The target is a DUF1499 domain-containing protein from Acetobacteraceae.

Target sequence: MSTLSLLMGRGTAGLPQAEPVDFNGLVLPPSPNAHLAAPAGATAERHETTPLLPVSPEAAWAALRMLGEGEARTWKLAEWPDRRQVQWVVRTRLANFPDIVVGQIVPLPGGSGLFLYSRSLIGYSDFGVNKRRIAEWRARMDGALRAP

Starting minibinder sequence: DPQLELDLAQLYRGSLEVARELGLDEEAVAEAFPEALELTSGEKNPPRKFAKVEGFMERFIDQQIAEKAAQ

Predicted structure:
């Protein structure tokens, strides 16, 4: 997949075929252009720890798979319901740079664990964009689970 | 820096495409780009240079949108 192909596409076009992320074996990229929020002990490395969600995995998955819907410059790239994993692409306003957001739910004692992983496909440094996106999406997820 | 040049070229093309989609003056946007390069000529760190040029272009386009809305 060439850099030009990644940039000329709109939405999901021009991107490599999505494949599920295996968080158990995930090796974070060496460049500062990714951010991972994950349950304690679930990955070798993580940037943030997500707490136990006191809801069933089914309820958490229902919320997670809708988390990017309606968001600006955000398109669903793929879902794997049997893994409770979903991916989106988010593109920057002018340069159209694609970032991939991966969300996954796992069952845990007493509820559910949440993975959120955002990474840039282009560029060495993201200037904290992926970290800020993870904070926004975590807040949106928390809000979705608390909605009356 | 060859990667910076590629990223700036994509920023330029994307800026013109956005201008066309919004019905803005594409020539004005095209002329703003070399101005952004000149105004940021003191920045030597390539990722920081890109961020400054991108910010300039975003602000310029926002100004063009506001001017169009006032017509």

All structures and binding effects described here are computed predictions, not measurements.

## Trial 1: E58M

E58M is predicted to diminish binding. In the starting design, E58 on binder helix 3 rests against target L94, whereas the methionine variant has no reliably modelled pose. Methionine could suit a leucine neighbour, so the loss suggests that glutamate supplies something beyond packing, perhaps its charge.

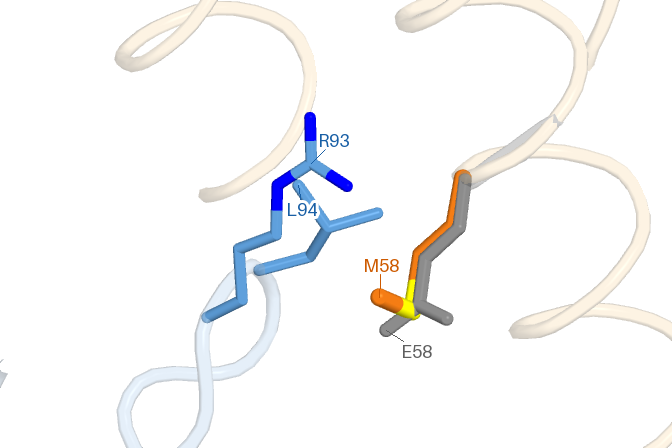
E58M laid onto the parent's pose, with the old side chain in gray, the new one in orange, and target R93 and L94 in blue. These views use one predicted model apiece and draw its polar contacts as dashes; the text counts only contacts that most of the models share.

## Trial 2: G14N

G14N scores below the parent sequence. G14, on binder helix 1, only grazes target L94, and with asparagine the binder cannot be placed with confidence. There may be too little room here for a side chain of that size.

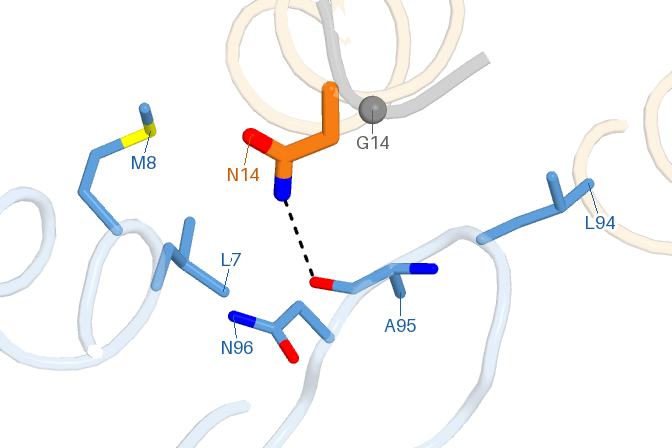
G14N with target L7, M8, L94, A95 and N96.

## Trial 3: Q10F

With Q10F, the modelled interaction gets stronger. On binder helix 1, Q10 contacts target L7, A95 and F97 and hydrogen-bonds to the A95 backbone. Phenylalanine gives up that bond and lies against target L4 and L7. Covering these helical leucines with an aromatic ring appears to be worth more than the polar contact. Q10F enters the parent sequence.

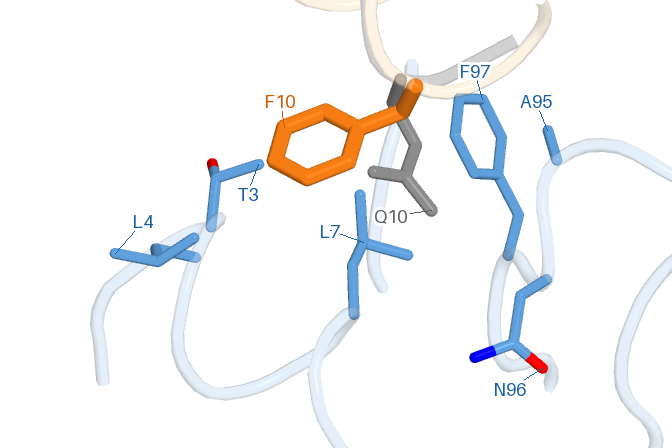
Q10F with target T3, L4, L7, A95, N96 and F97.

## Trial 4: I65T

I65T is predicted to boost binding. I65 on binder helix 3 only brushes target R93, and the smaller, more polar threonine has no lasting contact with the target. Elsewhere, binder R13 gains a hydrogen bond to the backbone of target L7. The benefit may be indirect, as the local contacts do not explain it. I65T is carried forward.

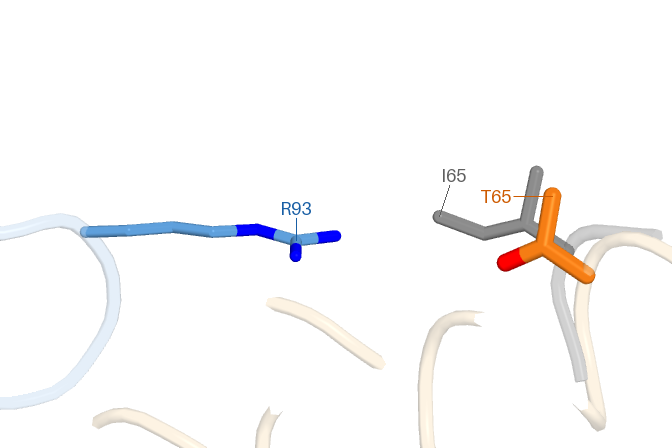
I65T with target R93.

## Trial 5: E58F

The E58F variant is predicted to bind much more weakly. The parent's glutamate lies against target L94, but phenylalanine leaves the binding mode uncertain. As with methionine, a hydrophobic side chain seems a poor replacement for the acid, and the rigid ring may also be hard to accommodate.

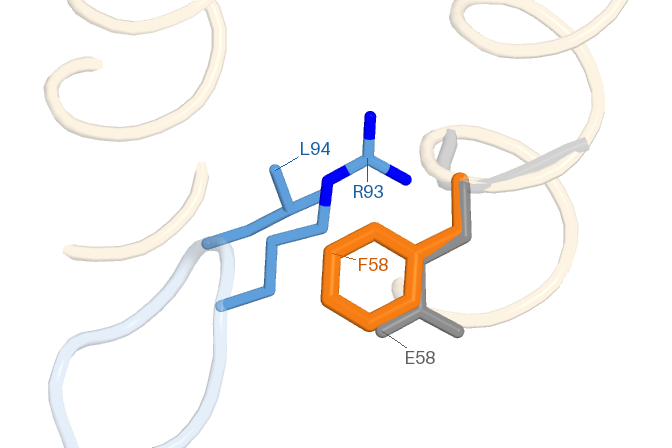
E58F laid onto the parent's pose, with target R93 and L94.

## Trial 6: F10Q

The reversion F10Q scores below the parent sequence. Glutamine recovers its contacts with target A95 and F97, including the backbone hydrogen bond, but keeps only L7 from the L4, L7 and M8 patch that F10 now covers. Binder L6 loses target T3, binder R13 loses its hydrogen bond, and binder P47 shifts from target F127 to S125. This again suggests that nonpolar coverage matters more here, and F10 stays.

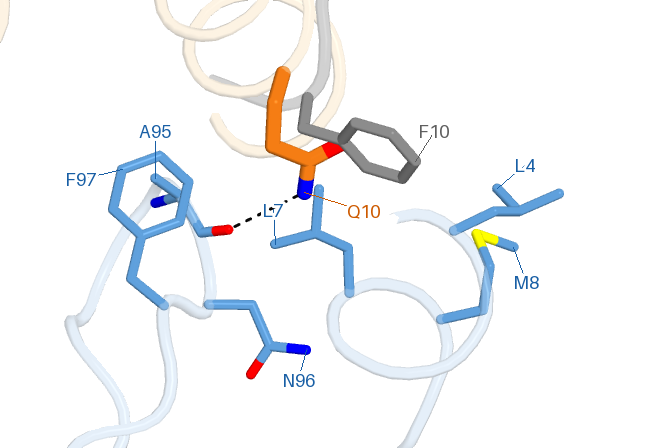
F10Q with target L4, L7, M8, A95, N96 and F97.

## Trial 7: Q3K

Q3K leaves predicted binding essentially unchanged. Near the start of binder helix 1, glutamine skims target T3, while lysine skims target I122 and G123. Neither engages firmly, which probably explains why the added charge matters so little. The parent sequence keeps Q3.

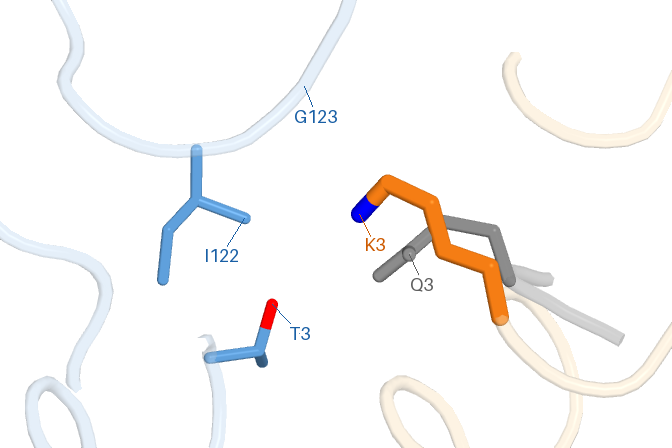
Q3K with target T3, I122 and G123.

## Trial 8: M57G

The modelled interaction gets far weaker with M57G. M57 on binder helix 3 makes only glancing contact with target L94, yet the glycine variant has no dependable pose. So light a contact hardly accounts for the loss. Glycine may instead destabilize the helix or remove packing within the binder.

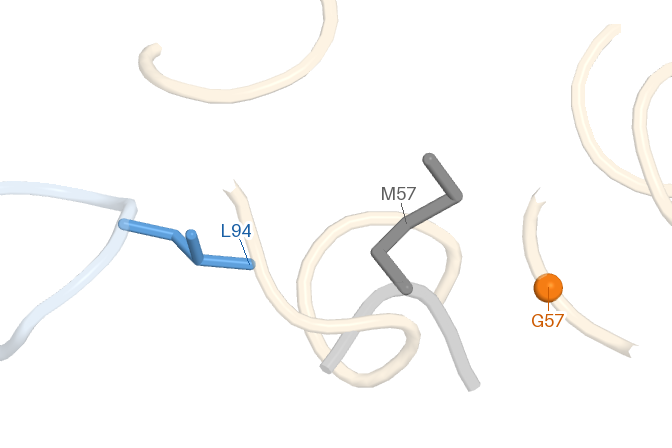
M57G laid onto the parent's pose, with target L94.

## Trial 9: I61Y

I61Y is predicted to diminish binding sharply. I61 on binder helix 3 sits against target L94, a good match between aliphatic side chains. With tyrosine no convincing complex emerges, possibly because its long ring and hydroxyl do not fit the same space.

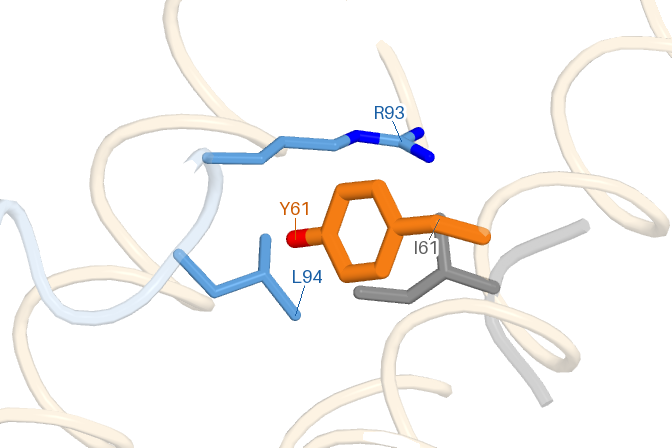
I61Y with target R93 and L94.

## Trial 10: L11I

With L11I, the binder is predicted to bind more weakly. L11 on helix 1 fits against target L94 and A95, which isoleucine scarcely reaches. Binder Q3 gains packing and a hydrogen bond with target T3, and binder V18 gains contact with target R93, but these do not compensate. Since the two residues are isomers, shape is the likely cause: isoleucine branches closer to the backbone.

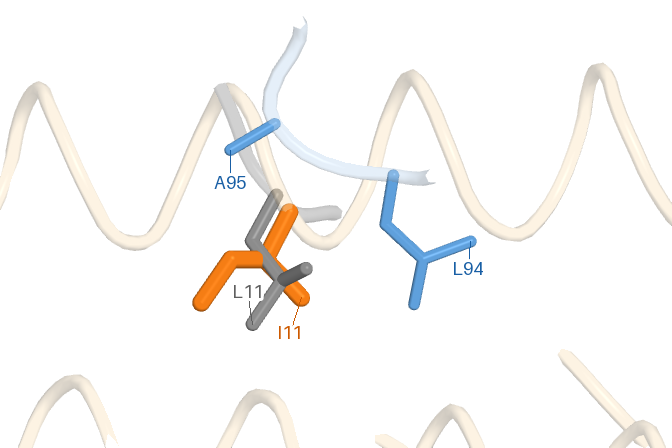
L11I with target L94 and A95.

## Trial 11: G14N

G14N, now in the Q10F+I65T background, scores far below the parent sequence. Glycine again makes only light contact with target L94, and the asparagine variant again lacks a trustworthy pose. A loss in both backgrounds supports the idea that helix 1 passes too close to this target loop to admit asparagine.

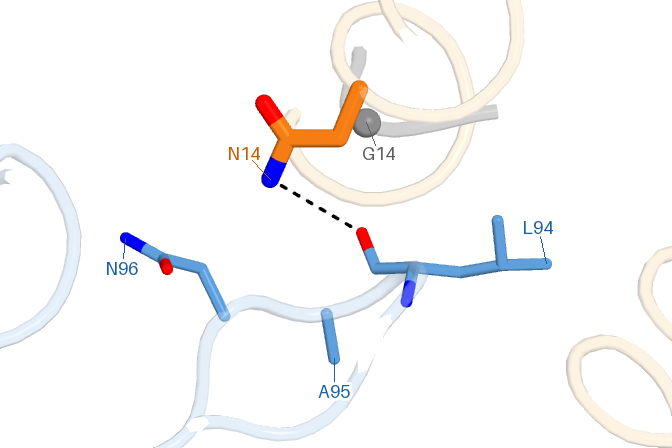
G14N with target L94, A95 and N96.

## Trial 12: F10G

F10G makes the modelled interaction much weaker. It removes the ring that covers target L4, L7 and M8, and the binder's placement becomes uncertain. The loss is larger than with glutamine, plausibly because glycine offers no alternative side-chain contacts and also favors helices poorly.

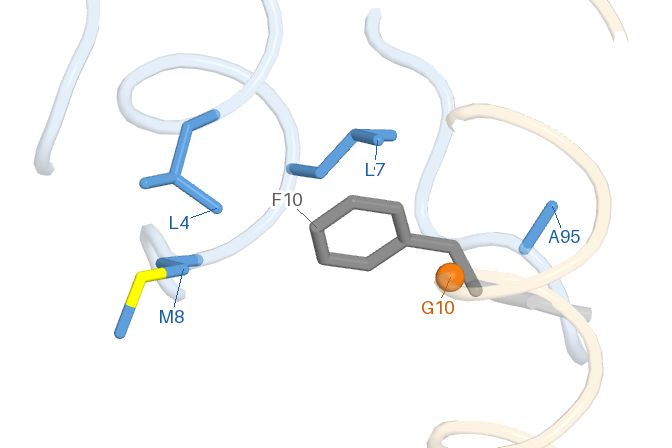
F10G with target L4, L7, M8 and A95.

## Trial 13: D7W

The D7W variant is predicted to bind much more tightly. D7 on binder helix 1 contacts target F97, and tryptophan keeps that contact while extending to target loop residues I122 and G123. Its broad ring probably suits this largely nonpolar surface better than a short, charged side chain does. Binder F50 also gains contact with target A95 and binder E58 forms a salt bridge with target R93, although binder R13 loses its hydrogen bond to target L7. D7W joins the parent sequence.

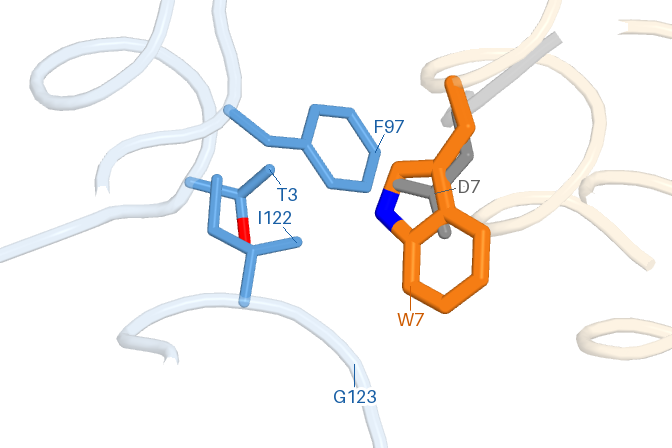
D7W with target T3, F97, I122 and G123.

## Trial 14: F50L

F50L scores far below the parent sequence. F50 on binder helix 3 presses against target A95 and F97, while the leucine variant cannot be positioned reliably. Hydrophobicity alone seems insufficient here, and the reach or flat face of the ring may be needed beside target F97.

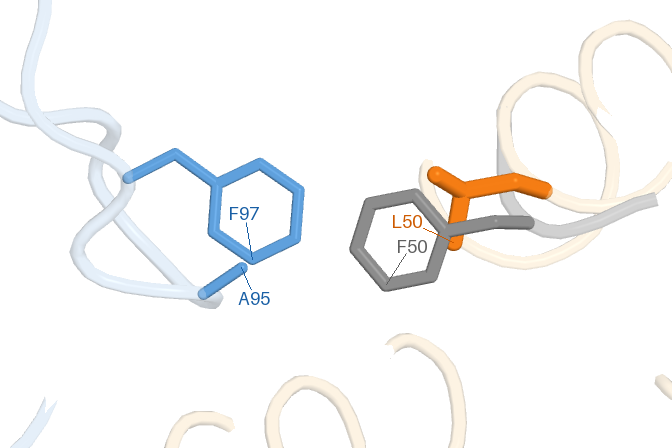
F50L with target A95 and F97.

## Trial 15: D62E

D62E is predicted to diminish binding greatly. D62 on binder helix 3 forms a salt bridge with target R93. Glutamate holds no stable target contact, and the bridge from binder E58 to the same arginine disappears too. With the charge unchanged, the extra methylene presumably upsets the geometry that lets both acids engage R93.

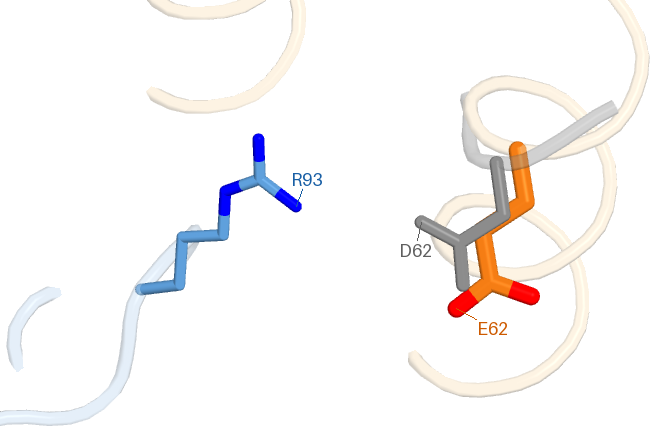
D62E with target R93.

## Trial 16: E58R

With E58R, the modelled interaction gets far weaker. Binder E58 pairs with target R93 and rests on target L94, whereas arginine only grazes them. Reversing the charge removes the salt bridge and probably adds repulsion. Together with the methionine and phenylalanine results, this points to a preference for an acid here.

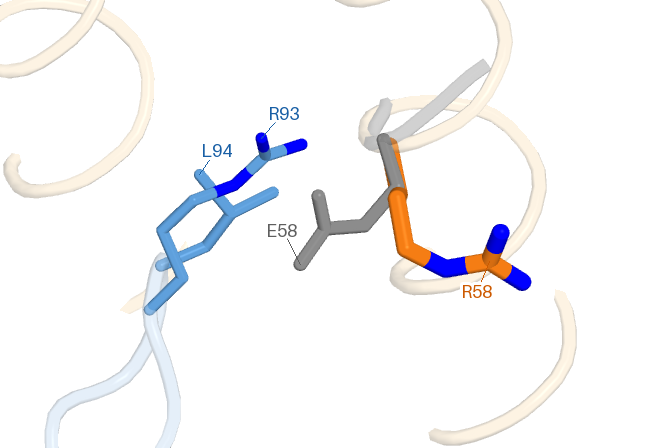
E58R with target R93 and L94.

## Trial 17: R13Y

The R13Y variant is predicted to bind more weakly. R13 on binder helix 1 lies near the like-charged target R10, and tyrosine makes no persistent target contact. Removing that repulsion might be expected to help, so the contacts do not explain the result. R13 is retained.

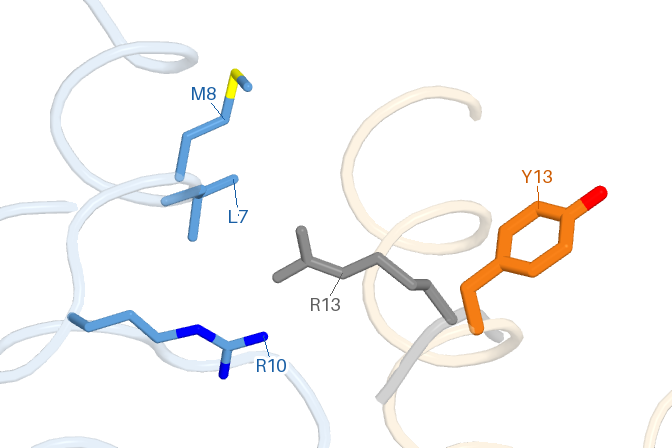
R13Y with target L7, M8 and R10.

## Final design

The best design carries D7W+Q10F+I65T. It scores far above the starting design, and its interface is predicted with confidence.

Final sequence: DPQLELWLAFLYRGSLEVARELGLDEEAVAEAFPEALELTSGEKNPPRKFAKVEGFMERFIDQQTAEKAAQ

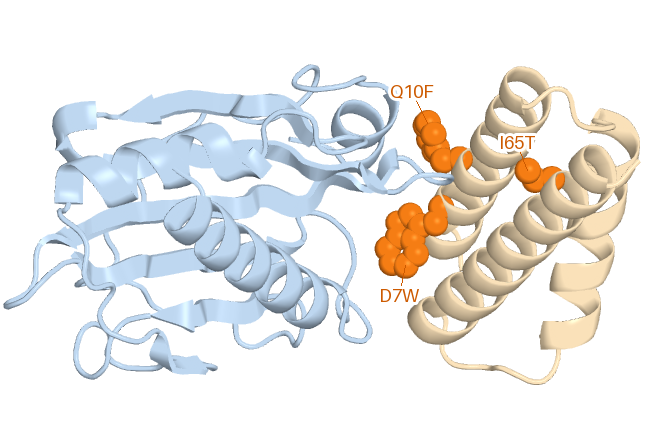
The final complex, with the target in pale blue, the binder in pale orange and the D7W+Q10F+I65T side chains as orange spheres.

## What the target wants from a binder

The predictions favor aromatic side chains on the target's nonpolar patches: binder W7 against F97, I122 and G123, binder F10 against L4, L7 and M8, and binder F50 against A95 and F97. Around target L94, they favor closely fitting aliphatic residues at binder L11 and I61, along with glycine at position 14 and methionine at 57. Target R93 is best served by the binder's acidic pair, E58 and D62, while threonine is preferred to isoleucine at binder position 65.

The modelled interface also places binder L6 on target T3, binder V18 on target L94, and binder P47, R48 and A51 on target F127, with a salt bridge from binder E17 to target R10. No substitution tests these positions.

The predictions argue against glycine at binder positions 10 or 57, added bulk such as asparagine at 14 or tyrosine at 61, tyrosine at 13, and hydrophobic or positive replacements for E58. Even the conservative L11I, F50L and D62E diminish predicted binding, so this target appears to select for side-chain shape and length as well as chemical class.